Student: The target is a DUF5666 domain-containing protein from an Armatimonadota bacterium: MLRKWLWLGVLAVATSAFAQTYTVQGSAGWGTAVNENGKPGFFRYEVKKIINNDTQKVALQGFFHFTAVNREERTEATVSLVKLTAYGQRITENEKVAEFKGLAVLSVVSPRGGKRVRGEVTVVVKDNRAPNVQEGAPDEILVRFVAGDSTKPFVFKGKVVRGDIVIFERHFPR

The starting nanobody, numbered sequentially along the chain, is: QVQLVESGGGLVQPGRSLRLSCAASGYTNSFLYMAWYRQAPGKQRELVASILPDGSTSYADSVKGRFTISRDNGKNTVYLQMNSLKPEDTAVYYCNVLLGDYWGQGTQVTVSS

This is the structural model for those sequences.
Amino acid sequence: MLRKWLWLGVLAVATSAFAQTYTVQGSAGWGTAVNENGKPGFFRYEVKKIINNDTQKVALQGFFHFTAVNREERTEATVSLVKLTAYGQRITENEKVAEFKGLAVLSVVSPRGGKRVRGEVTVVVKDNRAPNVQEGAPDEILVRFVAGDSTKPFVFKGKVVRGDIVIFERHFPR
Amino acid sequence: QVQLVESGGGLVQPGRSLRLSCAASGYTNSFLYMAWYRQAPGKQRELVASILPDGSTSYADSVKGRFTISRDNGKNTVYLQMNSLKPEDTAVYYCNVLLGDYWGQGTQVTVSS
Repeated sequence: MLRKWLWLGVLAVATSAFAQTYTVQGSAGWGTAVNENGKPGFFRYEVKKIINNDTQKVALQGFFHFTAVNREERTEATVSLVKLTAYGQRITENEKVAEFKGLAVLSVVSPRGGKRVRGEVTVVVKDNRAPNVQEGAPDEILVRFVAGDSTKPFVFKGKVVRGDIVIFERHFPR
Repeated sequence: QVQLVESGGGLVQPGRSLRLSCAASGYTNSFLYMAWYRQAPGKQRELVASILPDGSTSYADSVKGRFTISRDNGKNTVYLQMNSLKPEDTAVYYCNVLLGDYWGQGTQVTVSS
């Protein structure tokens, strides 16, 4: 009687240890996007959400750099991620989208000098191009930065004209 | 815990209007990708409308010009104004928040004579 329960307990523990699995959801990209006014933004990032499927604990990792250039005003605005605080994605037959947030720094350089401010960045990316398909909408990126309680955010929304955005999910062990 | 509660569904005649609401609790921030989806019997769930953190909106072709998504950030509430309703709009409508992949329980919309 007791040995049968011990064997079931050991099997359950061993099965749990063997079945301990992780889901990695993430997005990576590099390139140039152009907004509706023809202004370029340059991006490079990789962000991940690592989920322990047994415990539901989550680890967030990554980097994000984005530079918007306005040549007419000789202004360059750079948003740099300091700490990733949230990540979510949806991958369906018809939609690949990711949103992530974090603590960030906005650096603005202009003829009037420089400014550097801490805040929160929100990024939305859309992976609209299927592999090996030349048609369809371009990839998209939205960058929104807000300093403290400011009501005047920095916003860039553009379509990728060079580079790529990938949204992925992997399961471990495979 | 994040919770989403839809309301405002019902039975209406063609050509009438409904306004759906999605109340979110457990959020401390209003700059989220939020969307309305719908699922008709025997069909896959489909995206109806979305609202991005910058306030810009996107719509399925079948609802453009008739439906309007909006947000009240002070109350963490998203709305779907549905005008000129058609029988093919009959479905369960779901609210979604992308960060965390949260869904409401859904609200039934039925458009029939």

Tutor: Every structure and binding outcome here comes from computation, and none from measurement.

Student: The binder's P53, in CDR2, rests against the target's T122, V124 and L142. How would you characterise the binding outcome of P53S?

Tutor: Predicted binding improves, so this variant becomes the incumbent. Serine only grazes L142, and the binder's F31 and D54 lose contacts, but its L32 settles against T122 and V124 and forms a backbone hydrogen bond to the target's E99. Replacing the rigid proline may let CDR1 take over that patch.

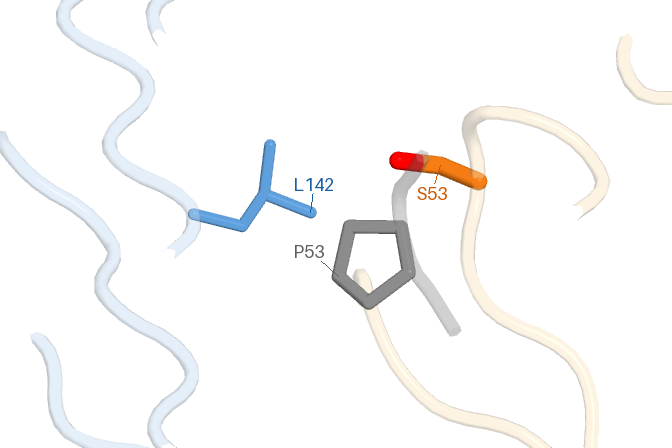
P53S beside target L142, with the old binder overlaid on the new pose, the old side chain gray, the new one orange and target residues blue. Only one of the repeated predictions is pictured each time, with dashes for its possible hydrogen bonds; a bond that most other predictions lack is treated as absent in the text.

Student: In CDR3, the binder's D101 forms a salt bridge with the target's R90. What is expected of D101Y relative to the incumbent?

Tutor: Binding is likely to be severely impaired. The variant has no reliable pose, so its contacts cannot be read. Losing the negative charge could be responsible, as could adding a bulky ring.

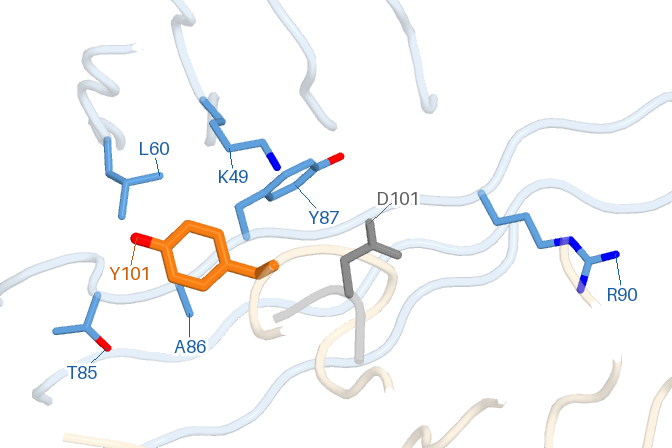
D101Y with target residues including A86, Y87 and R90.

Student: The binder's N29, in CDR1, has no consistent contact with the target in the incumbent. What happens to binding in the N29L variant?

Tutor: It likely goes down sharply. Leucine just brushes the target's K101, which does little to explain the drop. Perhaps asparagine helps shape the loop.

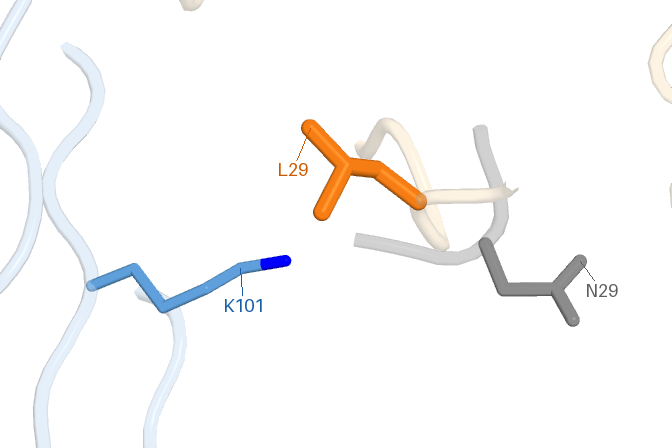
N29L near target K101, with the old binder overlaid on the new pose.

Student: The binder's S56, in CDR2, hydrogen-bonds to the target's K157. Would S56V compromise the hold on the target?

Tutor: Yes, the predicted hold is much weaker. Valine still lies against K157 but has no hydroxyl to accept a hydrogen bond, so the lysine probably needs a polar partner here.

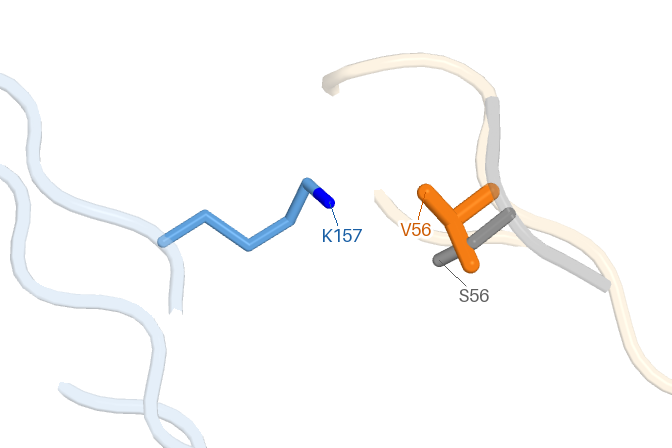
S56V next to target K157.

Student: Further along CDR2, S58 makes only glancing contact with the target's K126. How would binding shift if the binder took on S58N?

Tutor: It would probably strengthen, and S58N joins P53S in the incumbent. Asparagine hydrogen-bonds to the backbone of N94, in a target loop. The binder's L52 also gains contact with V124, while L32 loses its bond to E99. The longer amide plausibly spans a gap that serine cannot.

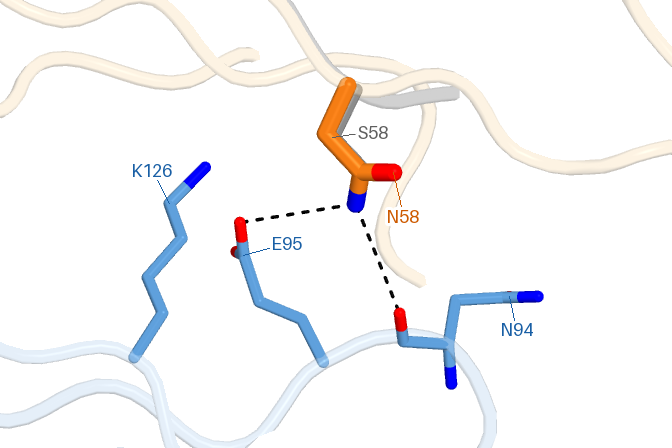
S58N with target N94, E95 and K126.

Student: The binder's L99, in CDR3, sits against the target's A86, Y87, E99, F100 and K101. Is L99F bad news for binding?

Tutor: Yes, the prediction makes it very bad news. Phenylalanine touches the same residues, and the binder's L32 and Y33 gain backbone bonds to E99. However, its Y37 loses a hydrogen bond to R90, and N58 loses the one to N94. The larger ring may nudge the binder out of position.

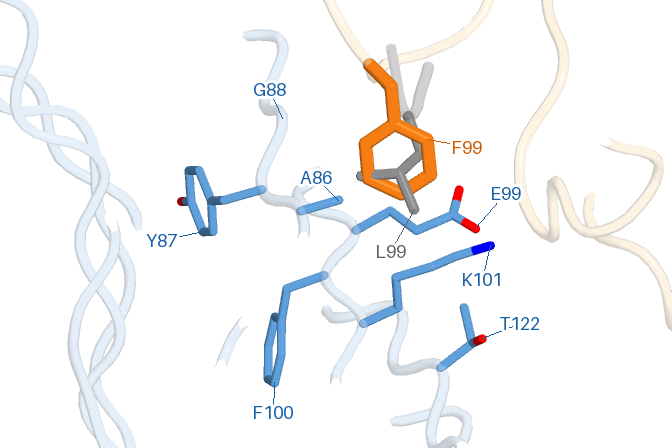
L99F among target residues including A86, Y87, E99, F100 and K101.

Student: The incumbent's N58 bonds to the backbone of the target's N94. How would you characterise N58K?

Tutor: Modelled binding is impaired, so asparagine stays. Lysine makes that backbone bond too, but the binder's L52 loses contact with the target's K126. A long, flexible side chain may cost more to hold in place, and its positive charge may sit poorly near K126.

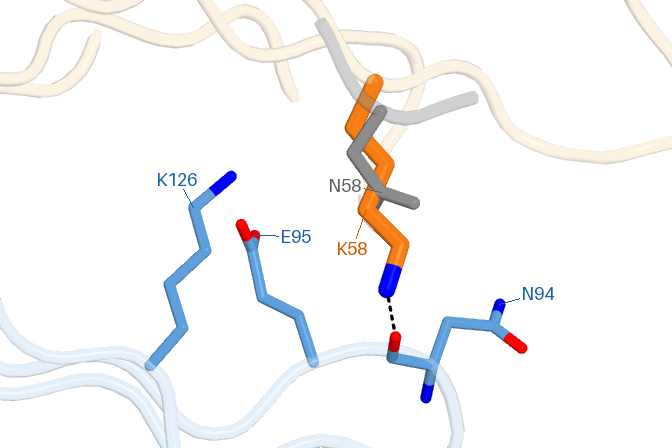
N58K with target N94, E95 and K126.

Student: In CDR1, the binder's Y33 hydrogen-bonds to the target's E95 and lies against E95 and V97. What is the expected outcome of Y33W?

Tutor: Binding is likely far poorer than the incumbent's. Tryptophan keeps those contacts, but the binder's N58 lets go of N94. The bigger ring may disturb the fit near that loop, though the contacts only partly account for so large a fall.

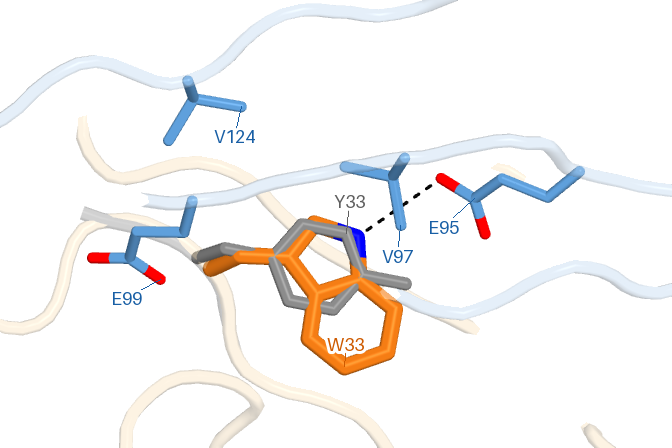
Y33W with target E95, V97, E99 and V124.

Student: The incumbent's Y27, also in CDR1, hydrogen-bonds to the target's K101. What happens to binding with Y27R?

Tutor: It likely stays about level, and the incumbent is kept. Arginine finds no lasting partner, while the binder's L32 regains its backbone bond to E99. The tyrosine's bond to K101 seems dispensable.

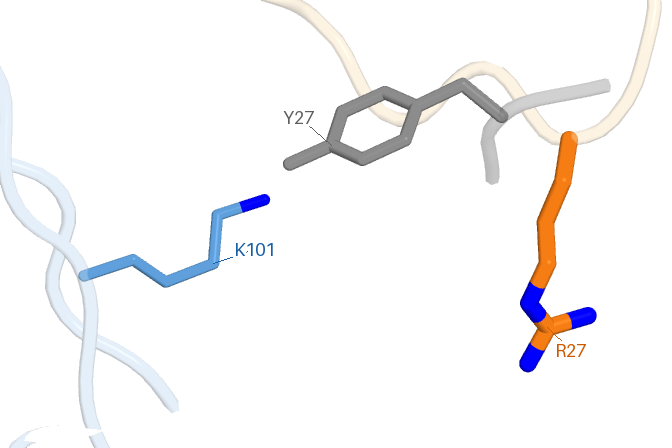
Y27R near target K101.

Student: The binder's L52, in CDR2, nestles against the target's V124, K126 and L142. Would L52I compromise the hold?

Tutor: Yes, it is predicted to loosen greatly. Isoleucine keeps only K126. Despite some new contacts elsewhere, the binder's L32 comes away from L142, and the bonds from Y37 to R90 and N58 to N94 disappear. Isoleucine branches closer to the backbone than leucine, which probably fits this hydrophobic patch badly.

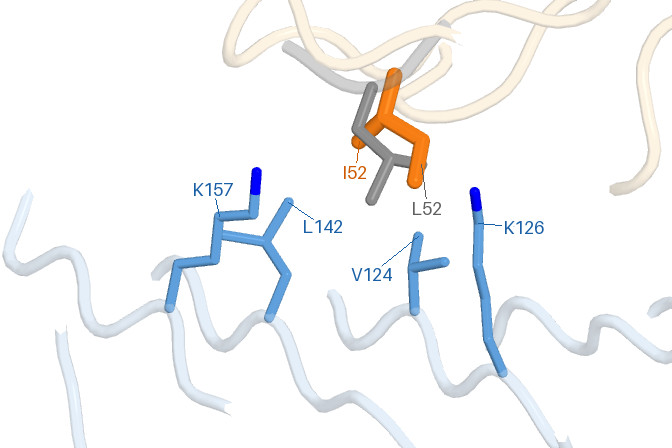
L52I with target V124, K126, L142 and K157.

Student: Back to the binder's D101 and its salt bridge with the target's R90. How would binding shift with D101N?

Tutor: It would likely weaken a great deal. Asparagine is nearly the same size and still hydrogen-bonds to R90, but it is neutral. Together with D101Y, this suggests that the negative charge itself matters.

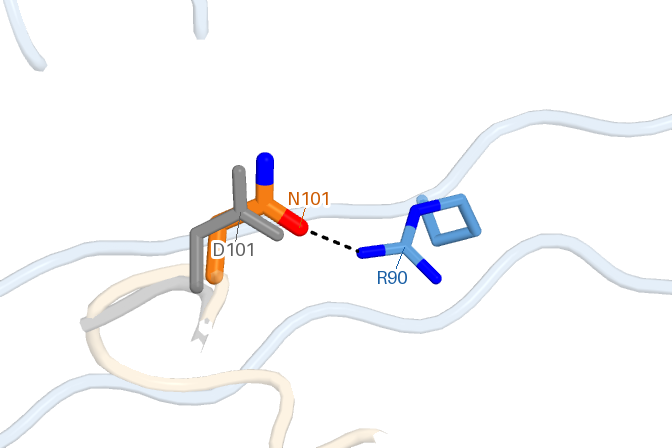
D101N facing target R90.

Student: In CDR1, the backbone of the binder's S30 hydrogen-bonds to the target's R144. Is S30T bad news for binding?

Tutor: No, it is predicted to be good news, and the incumbent now carries S30T as well. The backbone bond remains, and the only other contact change is that the binder's L52 leaves V124. The contacts do not explain the gain, though threonine's branching might steady the loop.

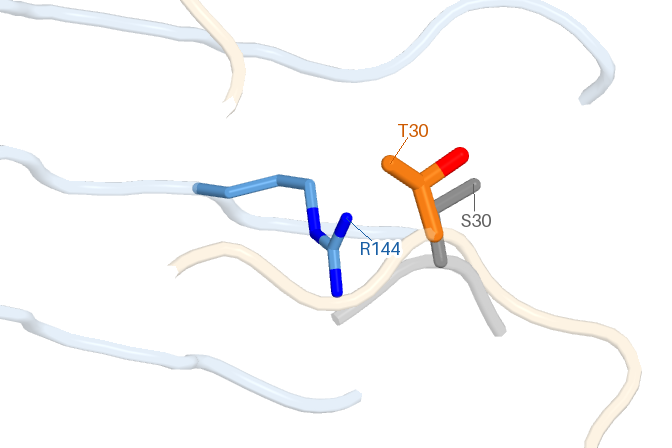
S30T beside target R144.

Student: The binder's L98, in CDR3, lies across two target strands, touching G88, Q89, R90, V97, A98 and E99. How would you characterise L98A?

Tutor: Computed binding is heavily impaired. Alanine merely skims G88, Q89 and E99, and the pose moves. The binder's Y37 and N96 both lose their hydrogen bonds to R90. Leucine probably acts as an anchor, filling the space above the target's glycine and keeping its neighbours aligned.

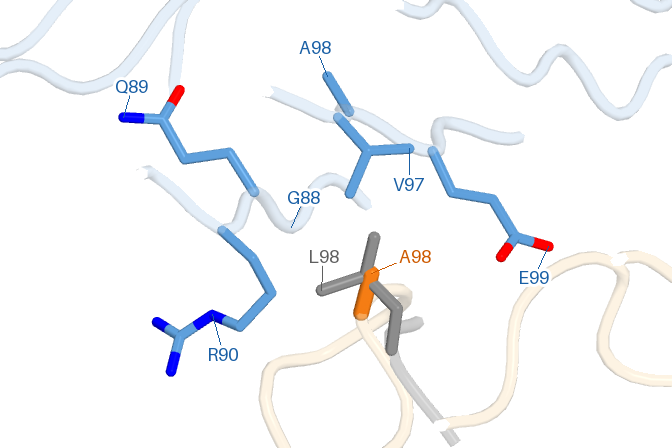
L98A with target G88, Q89, R90, V97, A98 and E99.

Student: The incumbent's L99 still covers the target's A86, Y87, E99, F100 and K101, and its backbone bonds to E99. What is expected of L99Y?

Tutor: Binding is likely much worse than the incumbent's. Tyrosine retains only K101. The binder's Y27 gains a bond to K101, but T30 releases R144, and Y37 and N96 lose their bonds to R90. As with phenylalanine, an aromatic ring seems too bulky for this spot.

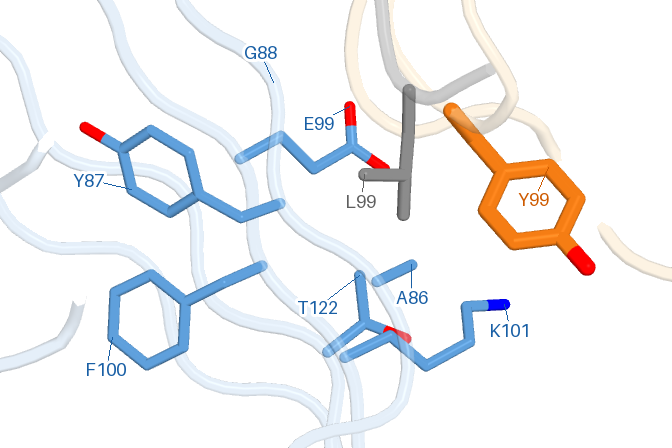
L99Y among target residues including A86, Y87, E99, F100 and K101.

Student: The binder's S53 only grazes the target's L142. What happens to binding in the S53F variant?

Tutor: It likely goes down, so serine stays. Phenylalanine leans on the target's R144, and the binder's Y27 and L32 add contacts. But hydrogen bonds are lost from T30 to R144, N58 to N94 and L99 to E99. Since serine outranks both proline and phenylalanine, a small, unconstraining residue appears to suit this position.

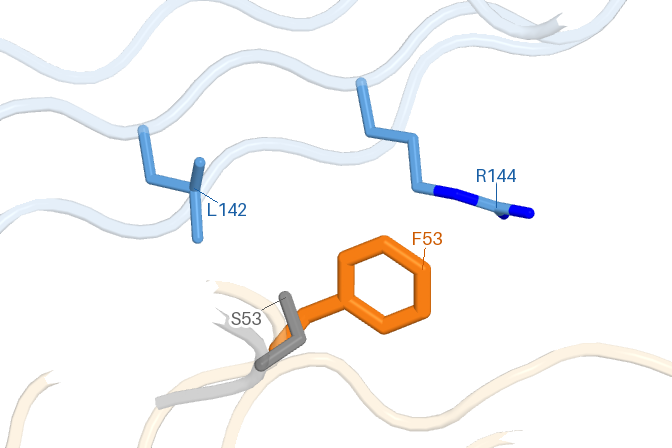
S53F with target L142 and R144.

Student: Which design comes out best overall?

Tutor: The one carrying S30T+P53S+S58N, which has a confidently modelled interface and far better predicted binding than the start. Its sequence is: QVQLVESGGGLVQPGRSLRLSCAASGYTNTFLYMAWYRQAPGKQRELVASILSDGSTNYADSVKGRFTISRDNGKNTVYLQMNSLKPEDTAVYYCNVLLGDYWGQGTQVTVSS

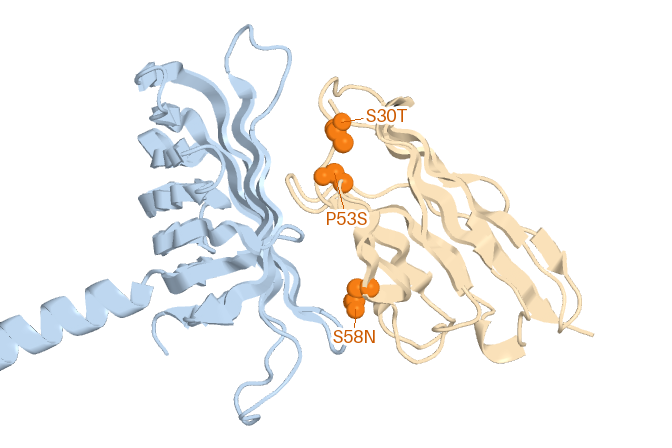
The whole final complex, with the target pale blue, the binder pale orange and the side chains changed from the start as orange spheres.

Student: So what does this target want from a binder?

Tutor: The predictions favor closely fitted leucines on its strands. The binder's L98 and L99 cover the stretches around G88 and E99, while L52 meets K126 and L142. L32 lies on T122, V124, L142 and R144, though no variant tests it.

They also favor matched polar partners. The target's R90 takes a negative charge from D101 and hydrogen bonds from Y37 and N96. Its K157 pairs with S56 and D54, its E95 with Y33 and S50, and the backbone of its N94 with N58. In the binder's loops, threonine is preferred at 30, serine at 53 and asparagine at 29, while 27 tolerates arginine.

The predictions argue against shrinking L98, swapping L52 for isoleucine, putting aromatic rings at 53 or 99, enlarging Y33 or placing lysine at 58. Above all, they favor preserving the fit and the chemistry together: a residue can touch the same neighbours and still lower predicted binding if it drops the charge at 101 or the hydroxyl at 56.